The binder covers a largely helical surface of holo-[acyl-carrier-protein] synthase from unclassified Candidatus Omnitrophota, where aromatic side chains lie among lysines and arginines. It is a 64-residue minibinder that lays its second helix across this patch, with its third helix alongside. All structures and binding effects described here are computed, not measured.

Target sequence: MIFGTGVDIVEVDRVRNAIKKWGDNFLKKAFTKREIGYSNARRFSHQHFAARFAAKEAVIKAFGEWREFPVKWTDIEILNDKEGKPMVEFHDGALKLKEKKQVDRVVISMAHSKKYAVANAILLKKGM

Starting binder: MDFPRIEKQLNGGPEAITDRNMFYLVFRYDDLDKKEKKGEITPEEQKEKERIEKFIEEVIKESQ

Folding the sequences together gives this model.
């Protein structure tokens, strides 16, 4: 059973400008060490940061009442498997939310260009 | 992320605002900065931009 779905689109320039203005301390608030390492290793790093931001936002929206949950952005970690497929790891507050809502799996998809990044998320309940 | 919601979150202090709300303020700051560079920022928006900047600096300072 599908628990929820979410989608988000973000302008790459907004993410670029935020990183430029606020620096590493901001970056560490938004992204885990692994996410930073992955994105900085890519030719178009800001597109990859933007895609991860959009993916985190899509996941939160899929949970529903996202605005008042005590979930850090780093609690939702966007990673890639060996084949390059995006996947999500949950930590701390996001893990507690996932467990409370009885969400079993999260499936995400991401795309990006020079100007935009988009992501969607599908949350599945156990027994699907 | 409307204007009234931003003011409520800024007035509620750091514990009232999650890290998620910081990102909306970061994007709002960028919008206001662009208005300032175009000469389109109002005095009220300039004060909002300054309040947002101060708040973001405090939040990210806690990461050090």
């Amino acid at each position: 059973m599908i628990f929820g779905t979410g989608v988000d689109i973000v302008e790459v320039d907004r993410v670029r400008n935020a990183i430029k203005k606020w620096g590493d301390n901001f970056l560490k608030k938004a992204f885990t060490k692994r996410e930073i390492g992955y994105s900085n290793a890519r030719r178009f790093s800001h597109q990859h940061f933007a895609a991860r931001f959009a993916a985190k936002e899509a996941v939160i929206k899929a949970f529903g009442e996202w605005r008042e949950f005590p979930v850090k952005w780093t609690d939702i970690e966007i990673l890639n498997d060996k084949e390059g497929k995006p996947m999500v790891e949950f930590h701390d507050g996001a893990l507690k939310l996932k467990e409370k809502k009885q969400v079993d799996r999260v499936v995400i998809s991401m795309a990006h260009s020079k100007k935009y990044a988009v992501a969607n998320a599908i949350l599945l309940k156990k027994g699907m | 992320m409307d204007f009234p919601r931003i003011e409520k979150q800024l007035n509620g202090g750091p514990e009232a605002i999650t890290d998620r709300n910081m990102f909306y303020l970061v994007f709002r700051y960028d919008d206001l900065d662009k208005k300032e560079k175009k000469g389109e920022i109002t005095p009220e928006e300039q004060k909002e931009k300054e309040r947002i900047e101060k708040f973001i600096e405090e939040v990210i300072k806690e990461s050090q």

Each mutant is compared with its parent, the best design up to that point. Mutations always refer to the binder.

## Mutant 1: I60Y

Imagine a binder that differs from the start only by I60Y, in helix 3. How would its affinity compare?

Result: Predicted affinity is higher, and this mutant becomes the parent. Ile60 rests against the target's Trp22, Asn25 and Phe26, and tyrosine keeps the first two contacts. A ring with a polar tip may suit this partly aromatic, partly polar spot, though contacts also shift elsewhere.

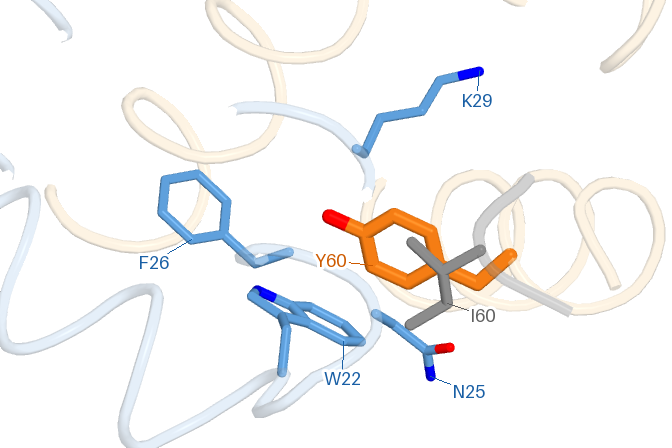
I60Y beside target Trp22, Asn25, Phe26 and Lys29, with the old side chain gray, the new one orange and target residues blue. Throughout, dashed lines are the polar contacts of just the one model drawn; some don't hold up in repeat predictions, and the text doesn't count them.

## Mutant 2: V26T and E53F

Would the binder do better or worse with V26T in helix 2 and E53F in helix 3?

Result: Neither, as predicted binding is similar, so the parent stays. Threonine, shaped much like valine, still meets target Ala18 and Phe26. Phe53 trades a salt bridge to target Lys21 for packing against that lysine and Trp22, perhaps an even exchange.

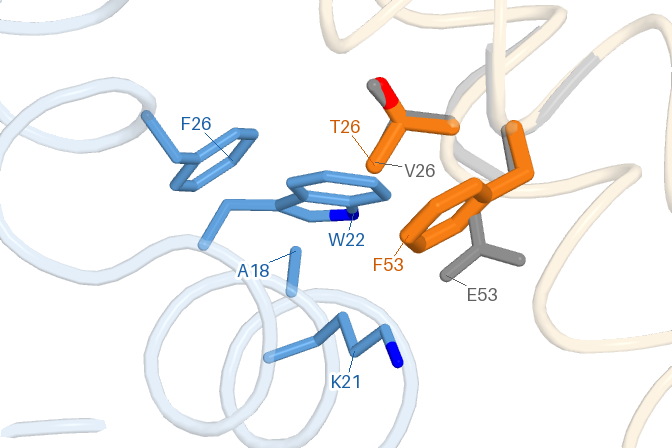
V26T and E53F with target Ala18, Lys21, Trp22 and Phe26.

## Mutant 3: Y29W

How does Y29W, in helix 2, fare against the parent?

Result: It is predicted to fare worse. Tryptophan touches target Lys21 and Trp22 just as tyrosine does, but other binder residues lose contact with target Ile60, Arg67 and Glu68. The larger ring may nudge the whole binder.

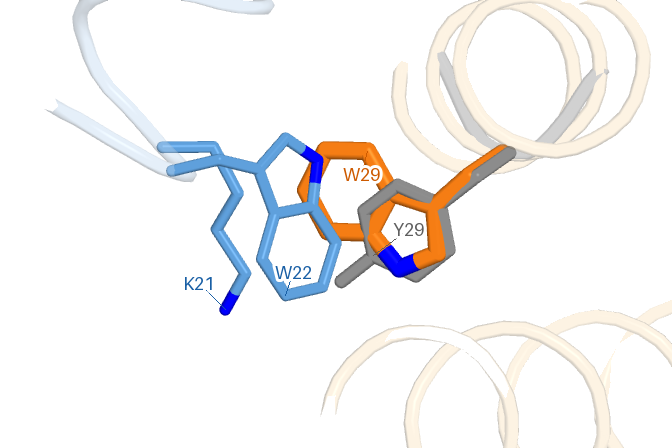
Y29W with target Lys21 and Trp22.

## Mutant 4: R20K and Y29Q

Do R20K and Y29Q, both in helix 2, favor or disfavor binding?

Result: The pair disfavors binding in the model. Lysine keeps Arg20's salt bridge to target Glu57 but loses its hydrogen bond to the backbone of target Trp66. Gln29 still meets target Lys21 but lacks tyrosine's contact with Trp22. Either loss could matter.

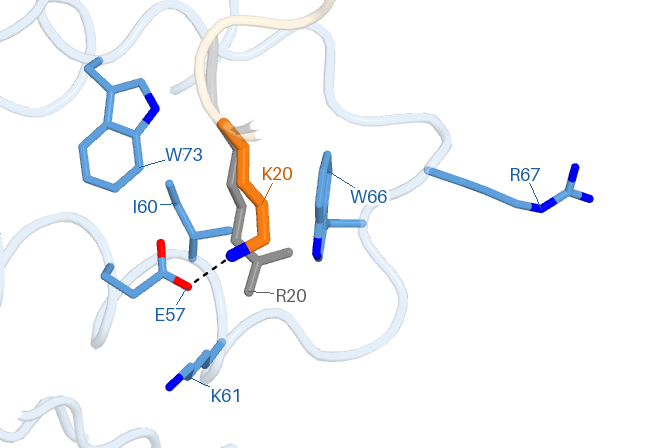
R20K with target Glu57, Ile60, Trp66 and Trp73.

## Mutant 5: T18N and D19K

Suppose the parent takes T18N, in the loop before helix 2, and D19K, at the start of that helix. What happens to affinity?

Result: Computed affinity is far lower. Asp19 forms a salt bridge with target Lys29 and a hydrogen bond to the backbone of target Trp73. Lysine makes neither and plausibly repels Lys29. Asn18 also gives up threonine's contact with target Glu68, so the blame may be shared.

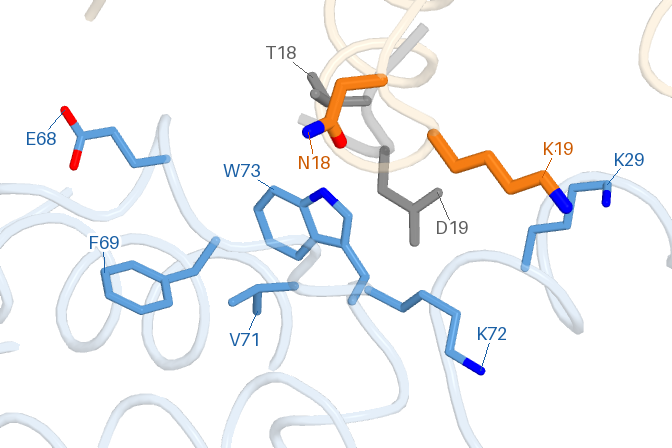
T18N and D19K with target Lys29, Glu68 and Trp73.

## Mutant 6: F23I and I56T

Is binding better or worse after F23I in helix 2 and I56T in helix 3?

Result: Far worse, according to the prediction. Phe23 nestles among target Phe26, Lys29, Ala30, Phe53 and Trp73. Isoleucine reaches most of them, but probably fills this aromatic pocket less well. Thr56 still touches target Trp22, though with less nonpolar surface to offer than isoleucine.

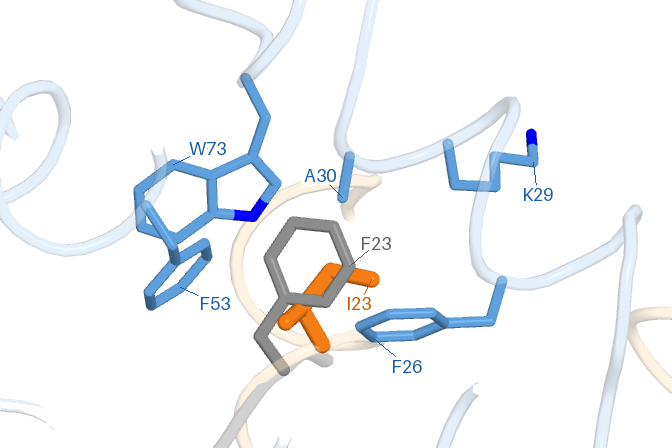
F23I with target Phe26, Lys29, Ala30, Phe53 and Trp73.

## Mutant 7: D19N

How does D19N alone compare with the parent?

Result: Its predicted binding is worse. Asparagine is about the size of aspartate but uncharged, and it leaves target Lys29 and Trp73 to lie against Lys72. With the salt bridge and backbone hydrogen bond both gone, this single mutation suggests that the negative charge matters.

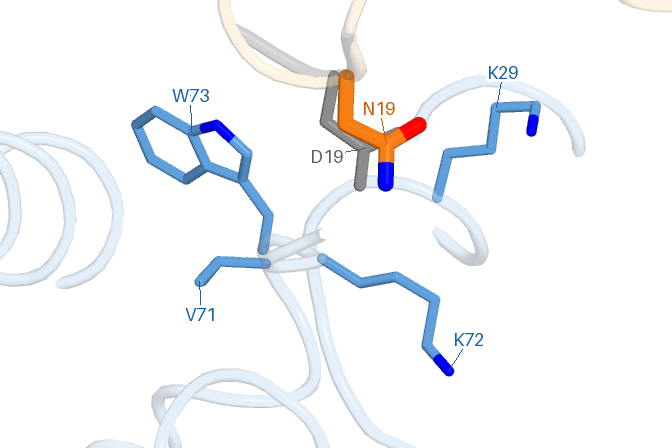
D19N with target Lys29, Val71, Lys72 and Trp73.

## Mutant 8: Q9L and M22L

Do Q9L in helix 1 and M22L in helix 2 help or hinder binding?

Result: They are predicted to help, and both join I60Y in the parent. Gln9 only grazes target Glu68, and Leu9 has no lasting target contact. Leu22 lies against target Lys29, as methionine does. The contacts don't explain the gain.

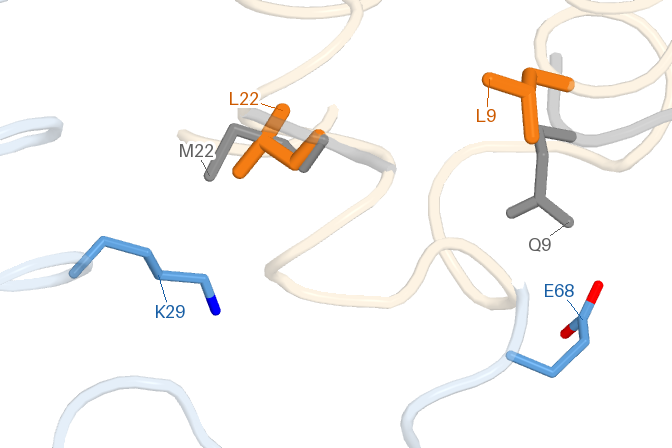
Q9L and M22L with target Lys29 and Glu68.

## Mutant 9: D19S and D30E

Picture this parent with D19S and D30E, both in helix 2. Where does its affinity land?

Result: Much lower in the model. Ser19 touches target Trp73 but loses aspartate's hydrogen bond there and its salt bridge to Lys29. The longer Glu30 swaps a hydrogen bond with target Asn17 for one to the backbone of Ala18. Given D19N, the missing charge is a likely contributor.

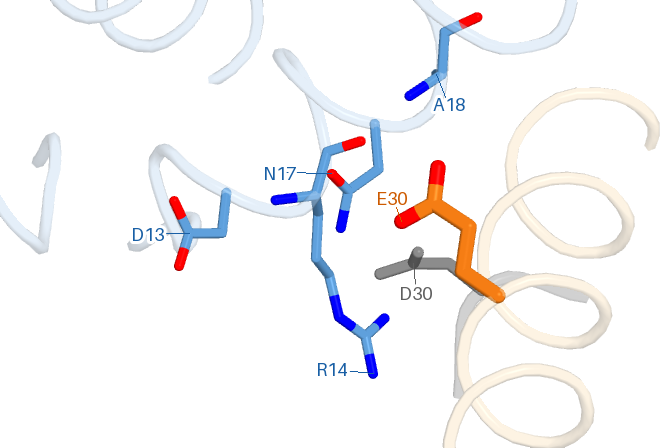
D30E with target Asp13, Arg14, Asn17 and Ala18.

## Mutant 10: N21R and L22A

Would the binder hold the target more or less tightly with N21R and L22A, neighbors in helix 2?

Result: Predicted binding is much weaker. Asn21 brushes target Arg67 and Glu68, whereas arginine finds no stable partner. Alanine falls short of target Lys29, and the binder's Asp19 stops packing against that lysine too. Lost packing may be responsible, as may the added positive charge near target Arg67.

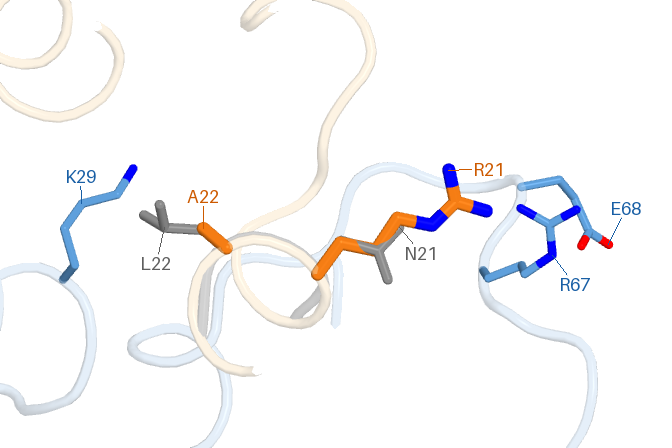
N21R and L22A with target Lys29, Arg67 and Glu68.

## Mutant 11: R20F and F23H

How does a mutant carrying R20F and F23H in helix 2 fare?

Result: It is expected to bind less well. Phe20 keeps arginine's packing against target Ile60, Trp66 and Trp73, without its backbone hydrogen bonds or salt bridge to Glu57. His23 retains target Phe53 and Trp73 but loses Phe26, Lys29 and Ala30, suggesting that the smaller, polar ring leaves the pocket partly empty.

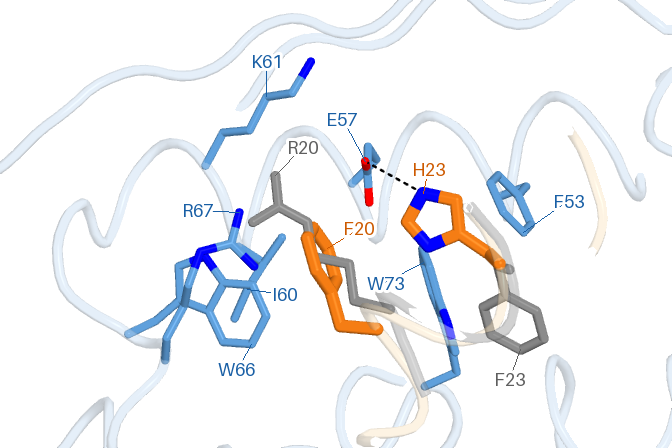
R20F and F23H with target Phe53, Glu57, Ile60, Trp66 and Trp73.

## Mutant 12: N21D and I56F

Does pairing N21D in helix 2 with I56F in helix 3 favor or disfavor binding?

Result: It strongly disfavors predicted binding. Asp21 turns a glancing contact with target Arg67 into a salt bridge, and Phe56 keeps isoleucine's contact with target Trp22. The binder's Glu57 loses touch with that tryptophan, perhaps through crowding, but the contacts hardly account for so large a drop.

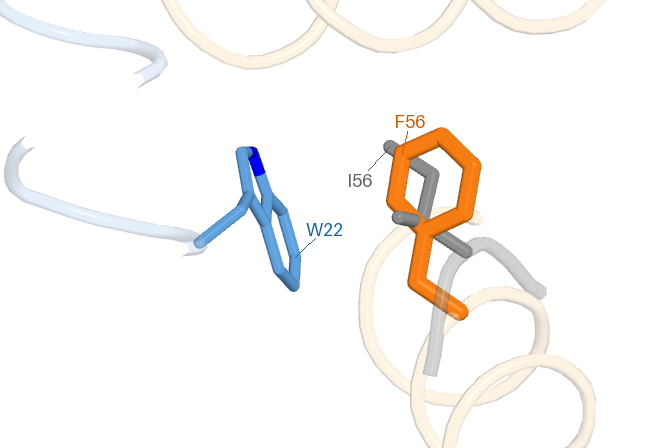
I56F with target Trp22.

## Mutant 13: F23H and Y60L

If only F23H and Y60L separate a mutant from the parent, how do their affinities compare?

Result: The mutant's computed affinity is lower. His23 again keeps only target Phe53 and Trp73 of phenylalanine's partners. Leu60 holds tyrosine's contacts with target Trp22 and Asn25 and adds Phe26. The recurring loss in the pocket points toward histidine, although F23H is never tested alone.

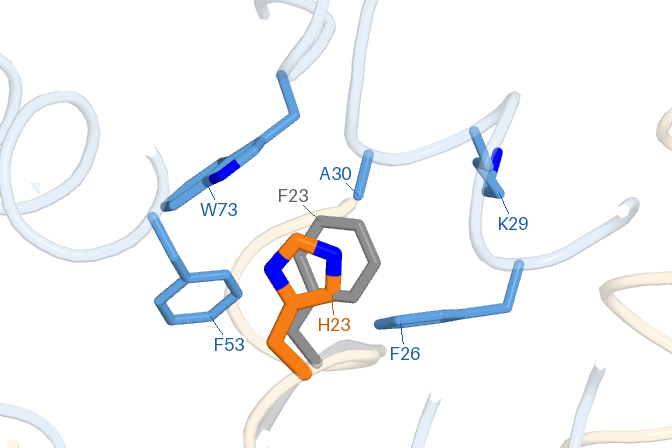
F23H with target Phe26, Lys29, Ala30, Phe53 and Trp73.

## Mutant 14: N21G and Y60N

Does the binder hold better or worse after N21G and Y60N?

Result: Neither, by prediction, and the parent stays. Glycine drops Asn21's faint contacts, while Asn60 keeps target Asn25 and loses Trp22. The binder's Val26 and Tyr29 pick up that tryptophan, which may compensate. A ring at position 60 therefore seems dispensable in this setting.

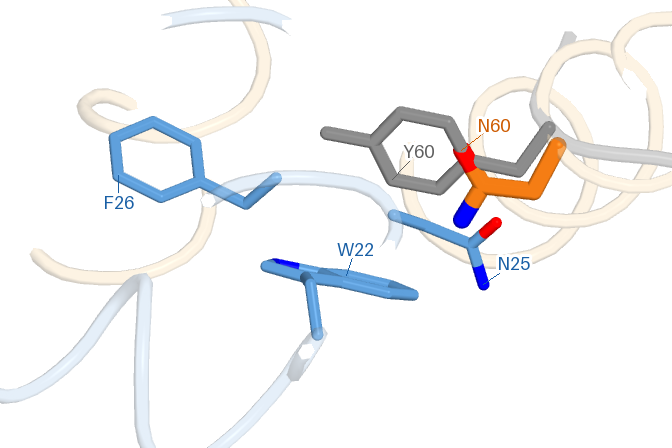
Y60N with target Trp22, Asn25 and Phe26.

## Mutant 15: D19R

How does D19R fare?

Result: Far worse in predicted binding. Arginine lies against target Lys29 and Lys72 and hydrogen bonds to the Lys29 backbone, but forfeits aspartate's salt bridge and its bond to target Trp73. It also places a positive charge beside Lys29. Repulsion would explain why reversing the charge appears costlier than removing it.

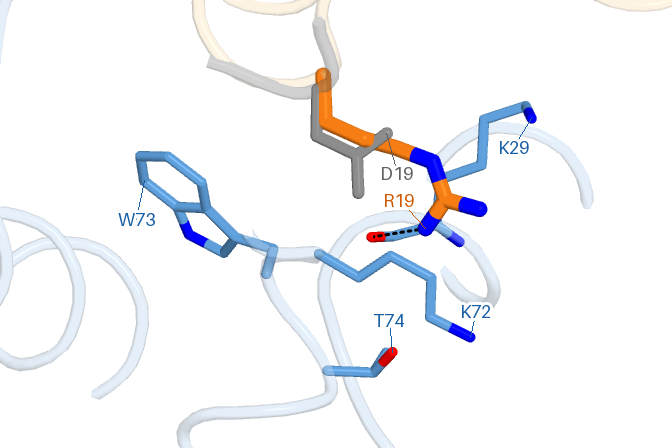
D19R with target Lys29, Lys72, Trp73 and Thr74.

## Mutant 16: N21S

Is N21S, in helix 2, favorable or unfavorable for binding?

Result: Neither in the model, so it is not kept. Serine loses asparagine's light touch on target Arg67 and Glu68. As with glycine, a small neutral residue seems acceptable here, probably because those contacts contribute little in this parent.

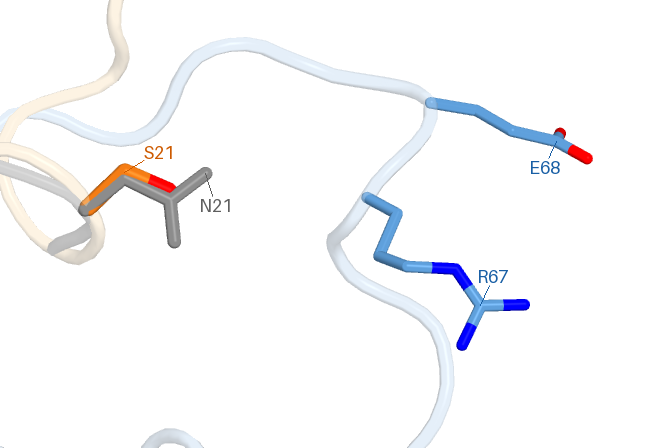
N21S with target Arg67 and Glu68.

## Mutant 17: R20S and E62L

Imagine the parent with R20S in helix 2 and E62L in helix 3. How does affinity respond?

Result: Predicted affinity rises, and this mutant becomes the parent. Ser20 gives up arginine's contacts, including the salt bridge to target Glu57, and instead hydrogen bonds to target Trp73 and touches Arg67. The binder's Thr18 now engages target Arg67 and Glu68, so the smaller side chain may let this region settle closer. Position 62 has no lasting target contact before or after, but leucine could still contribute through the binder's fold.

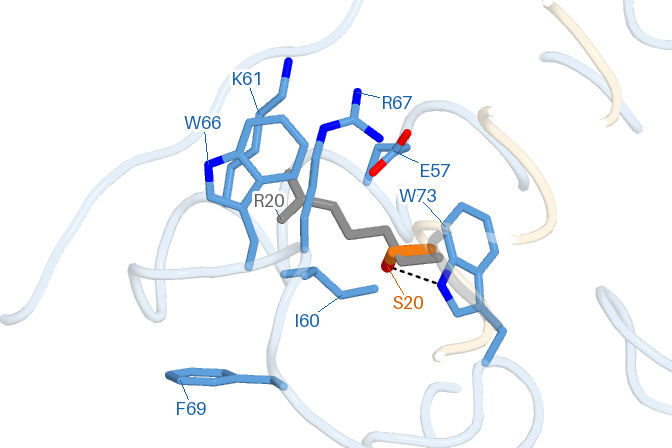
R20S with target Glu57, Trp66, Arg67 and Trp73.

## Mutant 18: Y29F and D31E

Would binding be better or worse with Y29F and D31E, both in helix 2?

Result: It is expected to be similar, and the parent stays. Phe29 loses tyrosine's hydrogen bond to target Lys21 but still lies against Lys21 and Trp22. Glu31 lacks aspartate's salt bridge to target Arg14. Neither polar link appears essential.

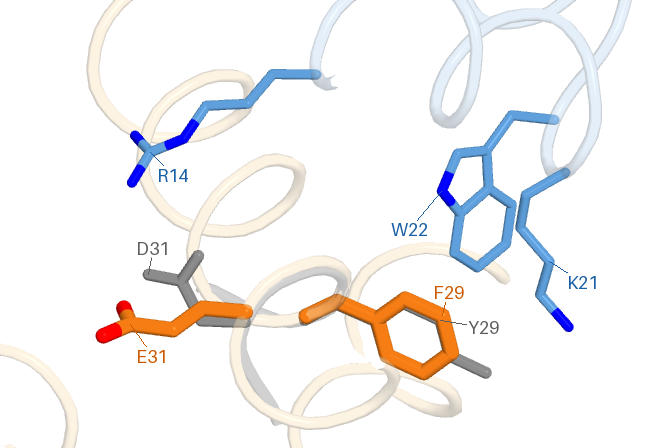
Y29F and D31E with target Arg14, Lys21 and Trp22.

## What this target wants

The best design overall is mutant 17, which carries Q9L, R20S, M22L, I60Y and E62L. It is predicted to bind far better than the start, with a confidently modeled interface.

Final binder: MDFPRIEKLLNGGPEAITDSNLFYLVFRYDDLDKKEKKGEITPEEQKEKERIEKFIEEVYKLSQ

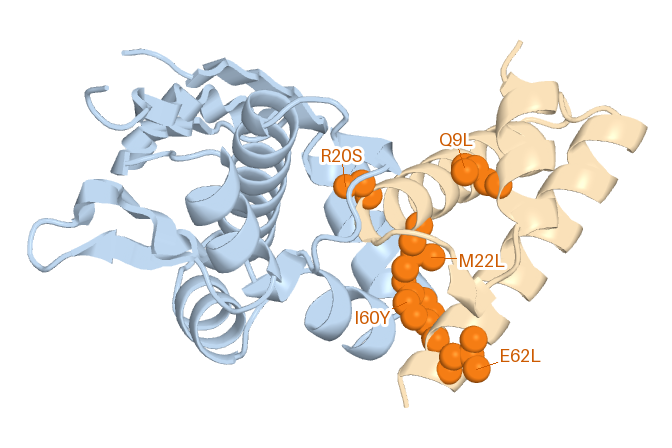
The final complex, with the target pale blue, the binder pale orange and side chains that differ from the start as orange spheres.

The predictions most clearly favor aspartate at binder position 19, where it pairs with target Lys29 and bonds to the Trp73 backbone. They also favor Phe23 in the pocket lined by target Phe26, Phe53 and Trp73, Leu22 against target Lys29, and a small hydrogen-bonding serine at position 20, though this evidence comes from paired mutations. Leucines at 9 and 62 accompany gains without any steady target contact.

Further along helix 2, Val26 covers target Ala18 and Phe26, Asp30 bonds to target Asn17, and Phe27, never varied, sits against target Val10, Arg14 and Phe53. Around target Trp22, the models favor tyrosine or phenylalanine at binder position 29 and isoleucine at 56. Tyrosine outperforms isoleucine at 60, although that position seems more forgiving.

The predictions argue against a neutral or, especially, positive residue at 19, and against tryptophan at 29. More tentatively, they disfavor isoleucine or histidine at 23, alanine at 22, a charge at 21, and threonine or phenylalanine at 56.